An aspartate on a strand of LpqH, a mycobacterial lipoprotein, sits in the middle of this site, where both chains of an antibody Fv meet the target. Every structure and outcome here comes from computation, with nothing measured in a laboratory.

The target sequence: MLTAKGPVQCTDDASGIRTIKVGPDSEYTAEVTSDENFSVVKMDFGVVDGVPMQVRTSGGTVPAQGRKSGNSYSIVGTAQGTDPSTKSVVKKDFKFEATCP

The starting antibody: VH: DVQLQESGPSLVKPSQTLSLTCSVTGDSSKYYDWSWIRKFPGNRLEYMGYVDSRGDPYYNPSLKSRISITRDTSKNQYYLDLNSVTTEDTATYYCANFTGDYWGQGTLVTVSA VL: DIVLTQSPATLSVTPGNSVSLSCRASQSVDMLLHWYQQKSHESPRLLIKYVNLLESGIPSRFRGRGRGTRFRLSINSVETEDFGMYFCQQKDEKTATFGGGTKLEIK

A model of the two together, with the target as the first chain:
């Protein structure tokens, strides 16, 4: 299971998307809607054990479940990636928890 | 795609160690976390534990004193050892990946004198 | 020590009717709740992850809801292929627990 740890940085864009980055190198990223109708737009976990890992949209939906309470976020789901050297498909469950300053 | 097959003895005597092998084909097993689950008579499921992609094990606390889950990534094999078995360990044993997408067919192990 | 209590233990239904299965946790599991189906002589089949994320190939008549300690699996217009055992599971990075199961059977 992938677990996000470390410093939290949050930025808002003009289109109502909040980007939440976690880790000393901001390597774990969530994009969420910043309004009252919270939803997960995108997750990117960078390279994990040589495999770029992200949450992939399937059938027009993002396969991640999340909630927001104030500035605190909890997102869970399954990240997927393809090892570029072996072409192996890799799936890992994740837990992303962050509080924006 | 990934396929899993359990193998090992179908009969084990009380006080012995139950040893099972999960053989994985179709993809590299070093990227996945691999679990052992058992189903008792009466349809109760028990999660036994898993070994992660780094080789670190995580065990059900009720079994921690007598369980070992290990791996050999060069053979794509994952192992369950359960020490000091009793008749209450009679169950169908499954291996599965941690996410639960891939399951073996299961193997019935009977613990009997 | 998280205990998952499923109810009812057995649910009898006529095909075409809808049902709802309950899973209650002894303490909050947040959204870390999954549902499995197991038919006779088959391995468990993952239906739903993280409360309501339907797995690929699972019919849309299956739906999950809940958060925290109370969860439900709904099956709209039950089909004959749906009869069998249903298990909820909580799972975190260290361990997992299954509920005791609900048997869905023909009325």
């Amino acid at each position: 299971m992938l677990t996000a740890k470390g410093p939290v940085q949050c930025t808002d864009d003009a289109s109502g998307i909040r980007t939440i980055k976690v880790g000393p190198d901001s390597e774990y990223t969530a994009e969420v809607t910043s309004d009252e109708n919270f939803s997960v737009v995108k997750m990117d976990f960078g390279v994990v054990d040589g495999v770029p890992m992200q949450v992939r949209t399937s059938g027009g939906t993002v396969p991640a479940q999340g909630r927001k309470s104030g500035n605190s976020y909890s997102i869970v789901g399954t990240a997927q990636g393809t090892d570029p050297s072996t072409k192996s498909v890799v799936k890992k469950d994740f837990k992303f928890e962050a509080t924006c300053p | 795609d990934v396929q899993l097959q359990e193998s090992g003895p179908s009969l084990v005597k009380p006080s012995q160690t139950l040893s099972l092998t999960c053989s994985v084909t179709g993809d590299s097993s070093k990227y996945y976390d691999w679990s052992w689950i058992r189903k008792f008579p009466g349809n109760r499921l028990e999660y036994m534990g898993y070994v992660d992609s780094r080789g670190d094990p995580y065990y059900n606390p009720s079994l921690k004193s007598r369980i070992s889950i290990t791996r050999d990534t060069s053979k794509n094999q994952y192992y369950l050892d359960l020490n000091s078995v009793t008749t209450e360990d009679t169950a169908t044993y499954y291996c599965a990946n941690f996410t639960g997408d891939y399951w073996g067919q299961g193997t019935l192990v009977t613990v009997s004198a | 020590d998280i205990v998952l209590t499923q109810s009812p233990a057995t649910l009898s239904v006529t095909p075409g009717n809808s049902v709802s299965l309950s899973c209650r946790a002894s303490q909050s599991v947040d959204m870390l709740l999954h549902w499995y189906q197991q038919k006779s002589h088959e391995s468990p089949r993952l239906l739903i992850k993280y409360v309501n994320l339907l797995e690929s190939g699972i019919p849309s008549r299956f739906r999950g809801r809940g958060r925290g300690t109370r969860f439900r699996l709904s099956i709209n217009s039950v089909e004959t292929e749906d009869f069998g055992m249903y298990f909820c599971q909580q799972k975190d990075e260290k361990t997992a627990t299954f509920g005791g199961g609900t048997k869905l059977e023909i009325k």

Numbering is sequential along each chain. The aspartate is target D93, and the antibody's light chain covers target P63 to R67 and V76 on one side of it, while the heavy chain reaches target D83 and V90 on the other.

What does light-chain M31F, in CDR-L1, do to the starting design? Predicted binding stays about the same, so methionine remains. Both side chains lie against target Q65, G66 and R67, and the ring gives up target S74 and V76 at no evident cost.

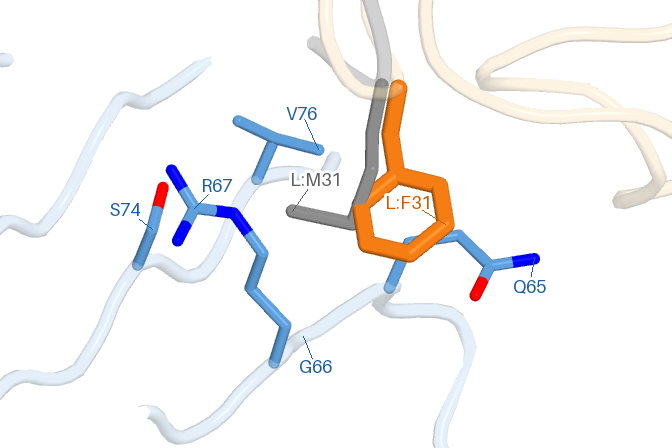
Light-chain M31F near target Q65, R67 and V76, with the old side chain gray, the new one orange and target residues blue. Here and below, any dashes link polar atoms that lie close in one sampled model; the text goes by what most predictions agree on, which may be fewer bonds.

How about heavy-chain Y31E with F98W? The pair makes a poorer predicted binder and is dropped. The CDR-H1 tyrosine rests on target V51 and V90 and hydrogen-bonds to target D83. Glutamate loses V51 and brings a negative charge near D83, so repulsion is plausible, though the tryptophan, which only grazes target D93, may contribute.

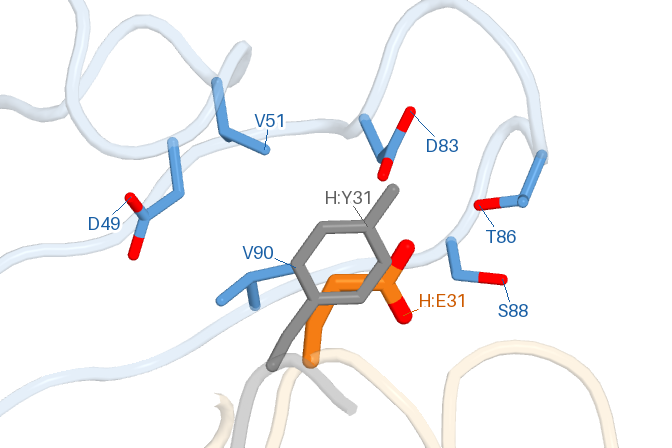
Heavy-chain Y31E near target V51, D83 and V90.

Does heavy-chain S28N matter? Predicted binding is essentially unchanged, and serine stays. Serine merely brushes target S88, and asparagine is just as loosely engaged with target T86 and S88.

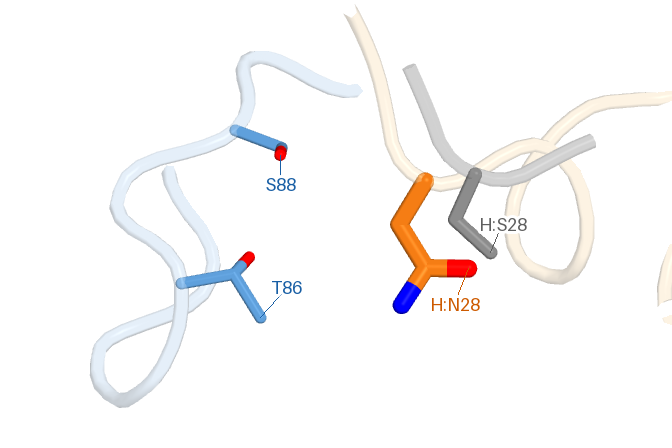
Heavy-chain S28N beside target T86 and S88.

What if light-chain Y50F removes a hydroxyl from CDR-L2? This is a better predicted binder and becomes the best design so far. The ring still lies on target V76, G77 and D93. Hydrogen bonds to D93 and the G77 backbone disappear, while the residue's own backbone gains one to target Q65. Perhaps the hydroxyl's bonds do little to repay the cost of taking it out of water.

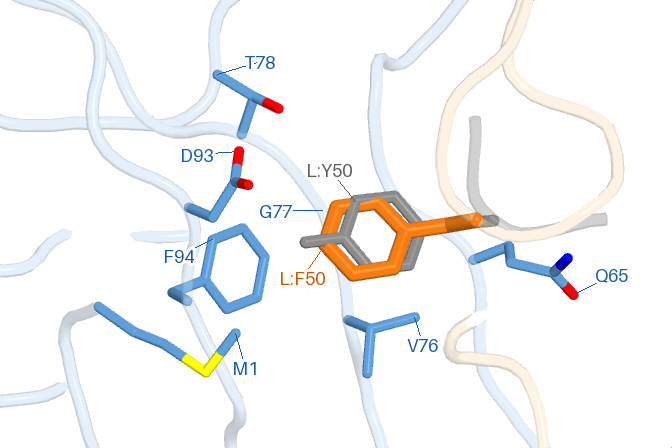
Light-chain Y50F among target Q65, V76, G77 and D93.

Where does heavy-chain Y102P with light-chain F50V lead? It yields a poorer predicted binder, and neither mutation is kept. Valine touches target Q65 and V76 but loses G77, D93 and the backbone hydrogen bond, suggesting that it is too short. Heavy-chain position 102 has no lasting contact either way, though proline could alter the loop.

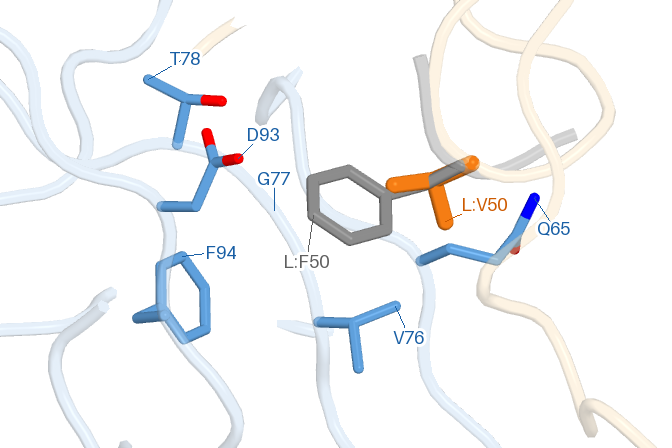
Light-chain F50V near target Q65, V76 and D93.

And light-chain K49Q with F50L? The result is a far poorer predicted binder, which is discarded. The framework lysine pairs with target D93 and hydrogen-bonds to target T78, and this trial removes both its charge and the neighbouring ring. The new complex is too uncertain to read contacts from, and the two effects cannot be separated.

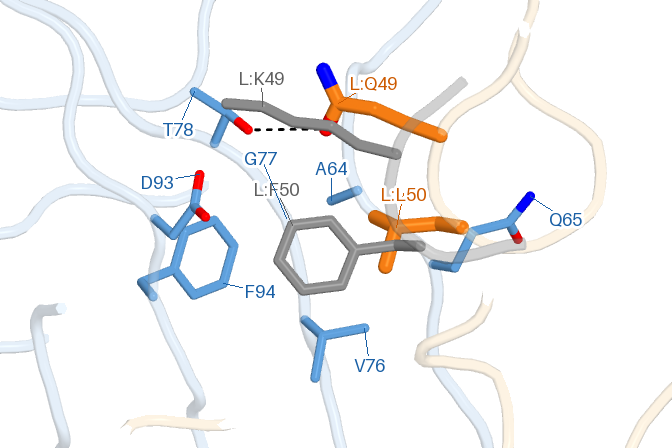
Light-chain K49Q and F50L near target V76, T78 and D93.

What comes of heavy-chain Y31R with light-chain L53Y? A poorer predicted binder emerges, so both are set aside. Arginine keeps much of the tyrosine's packing and forms a salt bridge with target D83. Light-chain L53 covers target P63, A64 and Q65, whereas its replacement reaches only P63. That loss may be responsible, but neither mutation is tested alone.

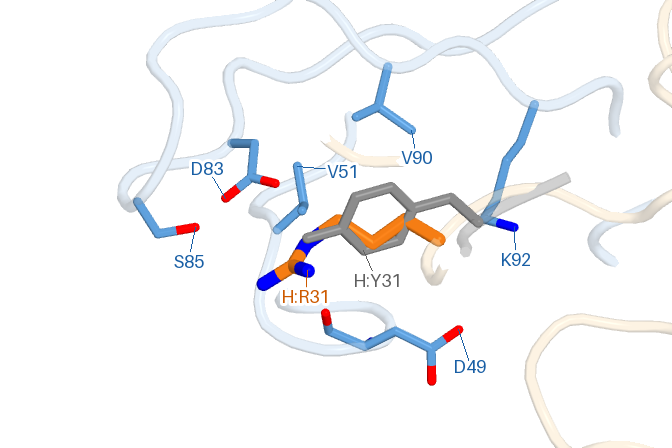
Heavy-chain Y31R among target D49, V51, D83 and V90.

How do light-chain V51I and L53F fare? The design is neither a better nor a poorer predicted binder, and is not adopted. Phenylalanine preserves leucine's contacts with target P63, A64 and Q65, while light-chain position 51 hardly reaches Q65 with either side chain.

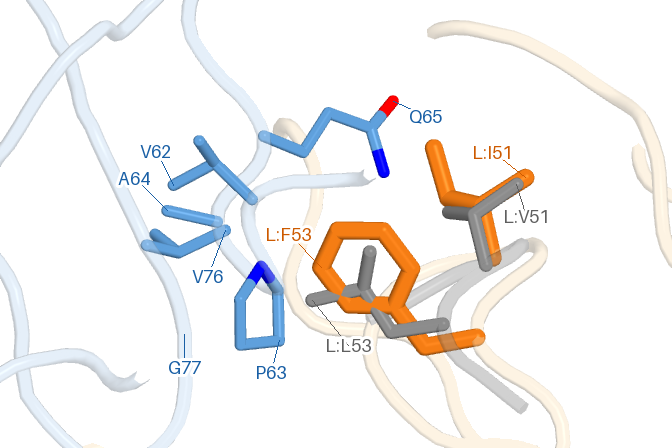
Light-chain V51I and L53F beside target P63, A64 and Q65.

What happens with heavy-chain D33W and light-chain D30N? They give a much poorer predicted binder and are rejected. Asparagine cannot keep the salt bridge from light-chain D30 to target R67. Heavy-chain D33 has no persistent contact in the best design so far, but tryptophan may be hard to accommodate. No reliable arrangement of the complex emerges to check either idea.

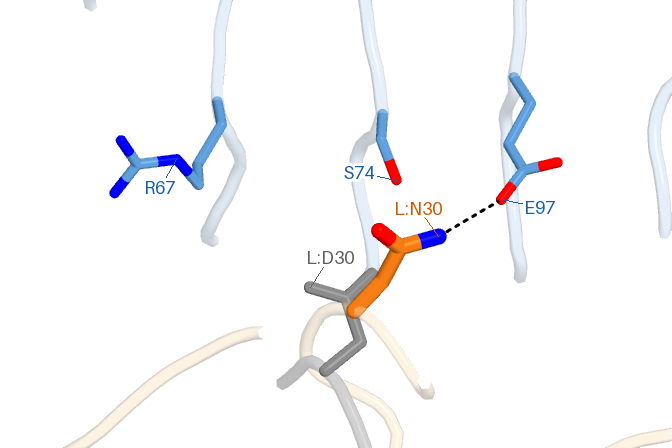
Light-chain D30N near target R67, S74 and E97.

What about heavy-chain D33V with T99H? This too is a far poorer predicted binder, and it goes no further. The CDR-H3 threonine sits against target D93, where histidine might crowd, and valine removes a charge from CDR-H1. The antibody cannot be placed with confidence, so these explanations remain guesses.

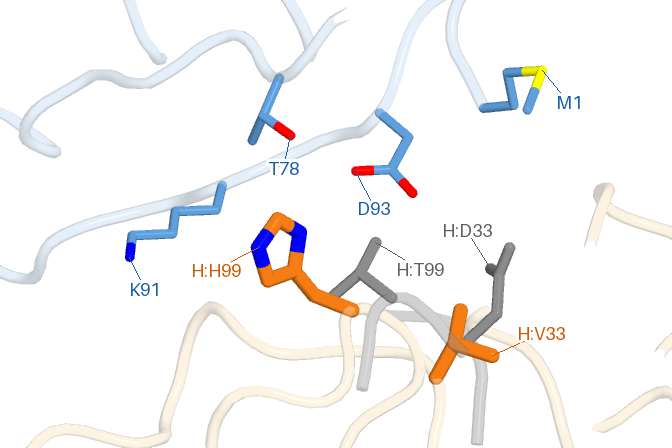
Heavy-chain D33V and T99H near target M1, K91 and D93.

How does heavy-chain Y31S with T99V turn out? It makes a better predicted binder, and both mutations carry forward. Serine keeps a hydrogen bond to target D83 and contact with V90, but lets go of D49, V51 and K92. Where threonine touches target D93, valine leans on target K91, which also gains a salt bridge from heavy-chain D101. A nonpolar group may suit that lysine's hydrocarbon stem, though neither mutation can claim the gain alone.

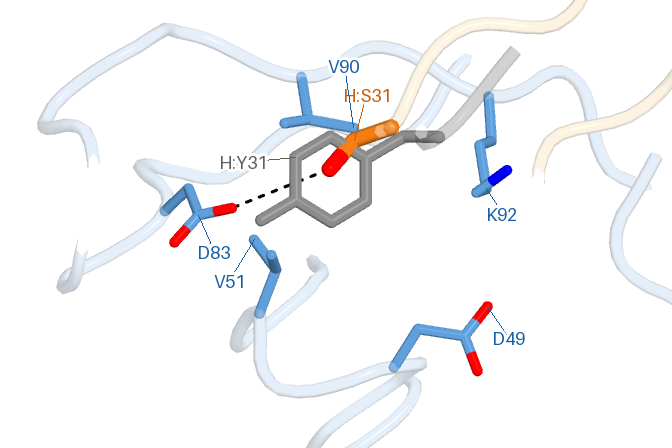
Heavy-chain Y31S near target V51, D83 and V90.

What follows from heavy-chain F98I with light-chain V51Y? The design is a poorer predicted binder and is not retained. Tyrosine turns a faint touch on target Q65 into packing and a hydrogen bond, while isoleucine loses only a marginal contact with target D93. The contacts do not explain the decline.

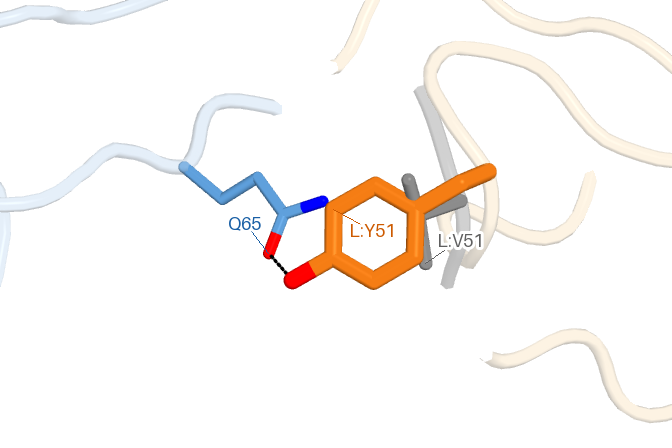
Light-chain V51Y beside target Q65.

What does heavy-chain D33Y do alone? It produces a far poorer predicted binder, so aspartate stays. In the best design so far, that aspartate forms a salt bridge with target K92, whereas tyrosine finds no stable partner. Together with the tryptophan and valine trials, this suggests a need for a small, acidic side chain here.

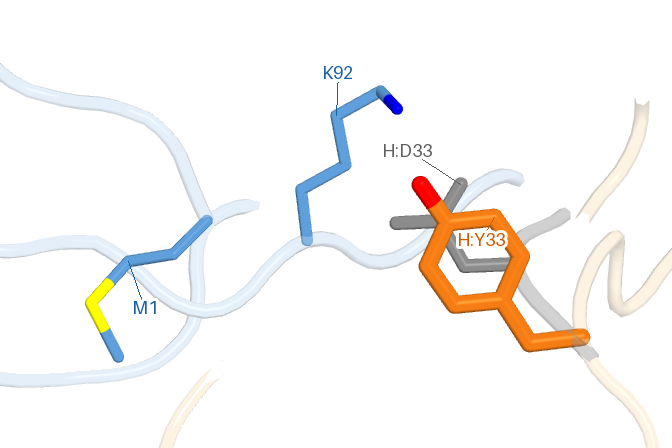
Heavy-chain D33Y near target M1 and K92.

How about light-chain L32E with F50Y? The outcome is a poorer predicted binder, and both are dropped. Glutamate trades leucine's contact with target V76 for a salt bridge to target K95, and tyrosine restores the hydrogen bonds to target G77 and D93. These polar contacts may not make up for shedding water and losing nonpolar packing.

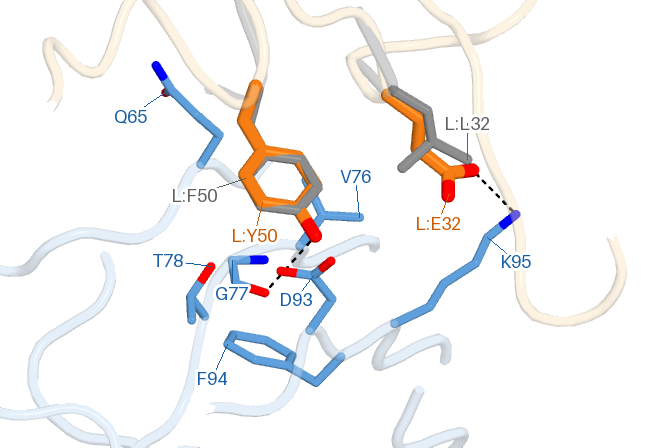
Light-chain L32E and F50Y near target V76, D93 and K95.

What if heavy-chain S31Y comes with Y32I? This is a better predicted binder and takes over as the best design so far. The restored tyrosine spreads across target D49, V51, D83 and V90, hydrogen-bonding to the D49 backbone and, through its own backbone, to target K92. Isoleucine loses the bond to the backbone of target V89, while heavy-chain S29 gains one to target D83. The loop may sit better as a whole, but the credit cannot be divided.

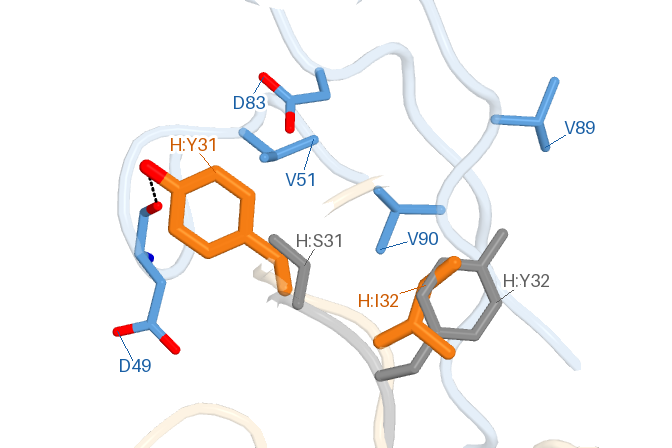
Heavy-chain S31Y and Y32I among target D49, D83, V89 and V90.

Where do light-chain F50Y and N52S leave things? Predicted binding holds level, and neither is taken up. Serine keeps asparagine's hydrogen bond to target Q65, and tyrosine again bonds to target G77 and D93. Any cost of the hydroxyl therefore seems to depend on its surroundings.

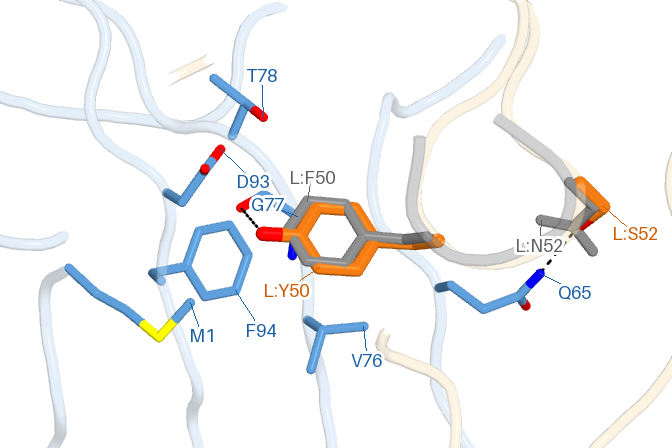
Light-chain F50Y and N52S near target Q65, G77 and D93.

What is the effect of heavy-chain Y31R with F98G? There is little change in predicted binding, so the best design so far stands. Arginine gives up packing on target V51 and V90 but forms a salt bridge with target D83, possibly an even trade. Glycine removes a ring that scarcely meets target D93.

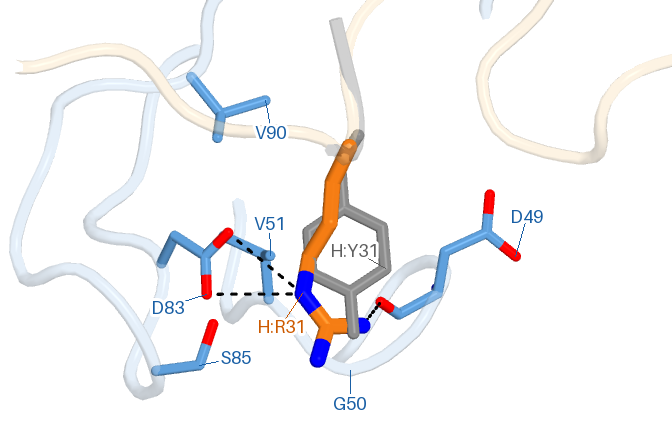
Heavy-chain Y31R near target D49, V51 and D83.

And heavy-chain D27N with Y31N? They make a comparable predicted binder and are not carried forward. Heavy-chain N27 turns a glancing contact into hydrogen bonds with target S88 and the V89 backbone. Heavy-chain N31 loses target D49 but still touches V51 and V90 and bonds to D83, so gains and losses may cancel.

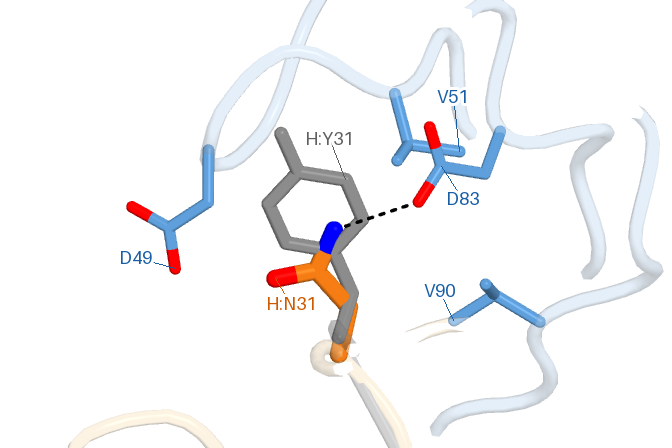
Heavy-chain Y31N among target D49, V51, D83 and V90.

The best design overall carries light-chain Y50F with heavy-chain Y32I and T99V. It is a far better predicted binder than the start, and its interface is modelled with confidence.

Its sequence: VH: DVQLQESGPSLVKPSQTLSLTCSVTGDSSKYIDWSWIRKFPGNRLEYMGYVDSRGDPYYNPSLKSRISITRDTSKNQYYLDLNSVTTEDTATYYCANFVGDYWGQGTLVTVSA VL: DIVLTQSPATLSVTPGNSVSLSCRASQSVDMLLHWYQQKSHESPRLLIKFVNLLESGIPSRFRGRGRGTRFRLSINSVETEDFGMYFCQQKDEKTATFGGGTKLEIK

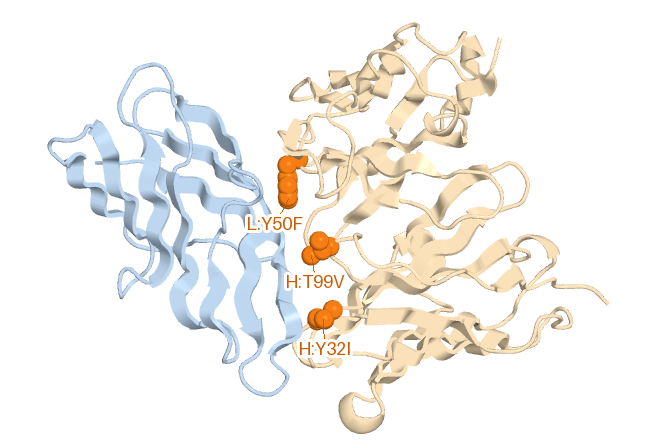
The whole final complex, with the target pale blue, the antibody pale orange and side chains that differ from the start as orange spheres.

So what does this target want? In the light chain, the predictions favor an aromatic ring at position 50, preferably phenylalanine, over target V76, G77 and D93. Nonpolar light-chain residues 31, 32 and 53 cover the surface around it. Light-chain K49 and D30 supply opposite charges to target D93 and R67, although neither is tested alone.

In the heavy chain, the predictions most clearly favor aspartate at position 33, facing target K92. They also favor the combination containing heavy-chain I32 and V99, with V99 and D101 meeting target K91. Heavy-chain position 31 is more permissive: tyrosine covers the most ground, but serine, asparagine and arginine can each offer target D83 a hydrogen bond or a positive charge.

The predictions argue against replacing heavy-chain D33. Less certainly, since the evidence comes from paired mutations, they disfavor an acid at heavy-chain 31 or light-chain 32 and an aliphatic side chain at light-chain 50. An added hydrogen bond or salt bridge is no guarantee of a better predicted binder.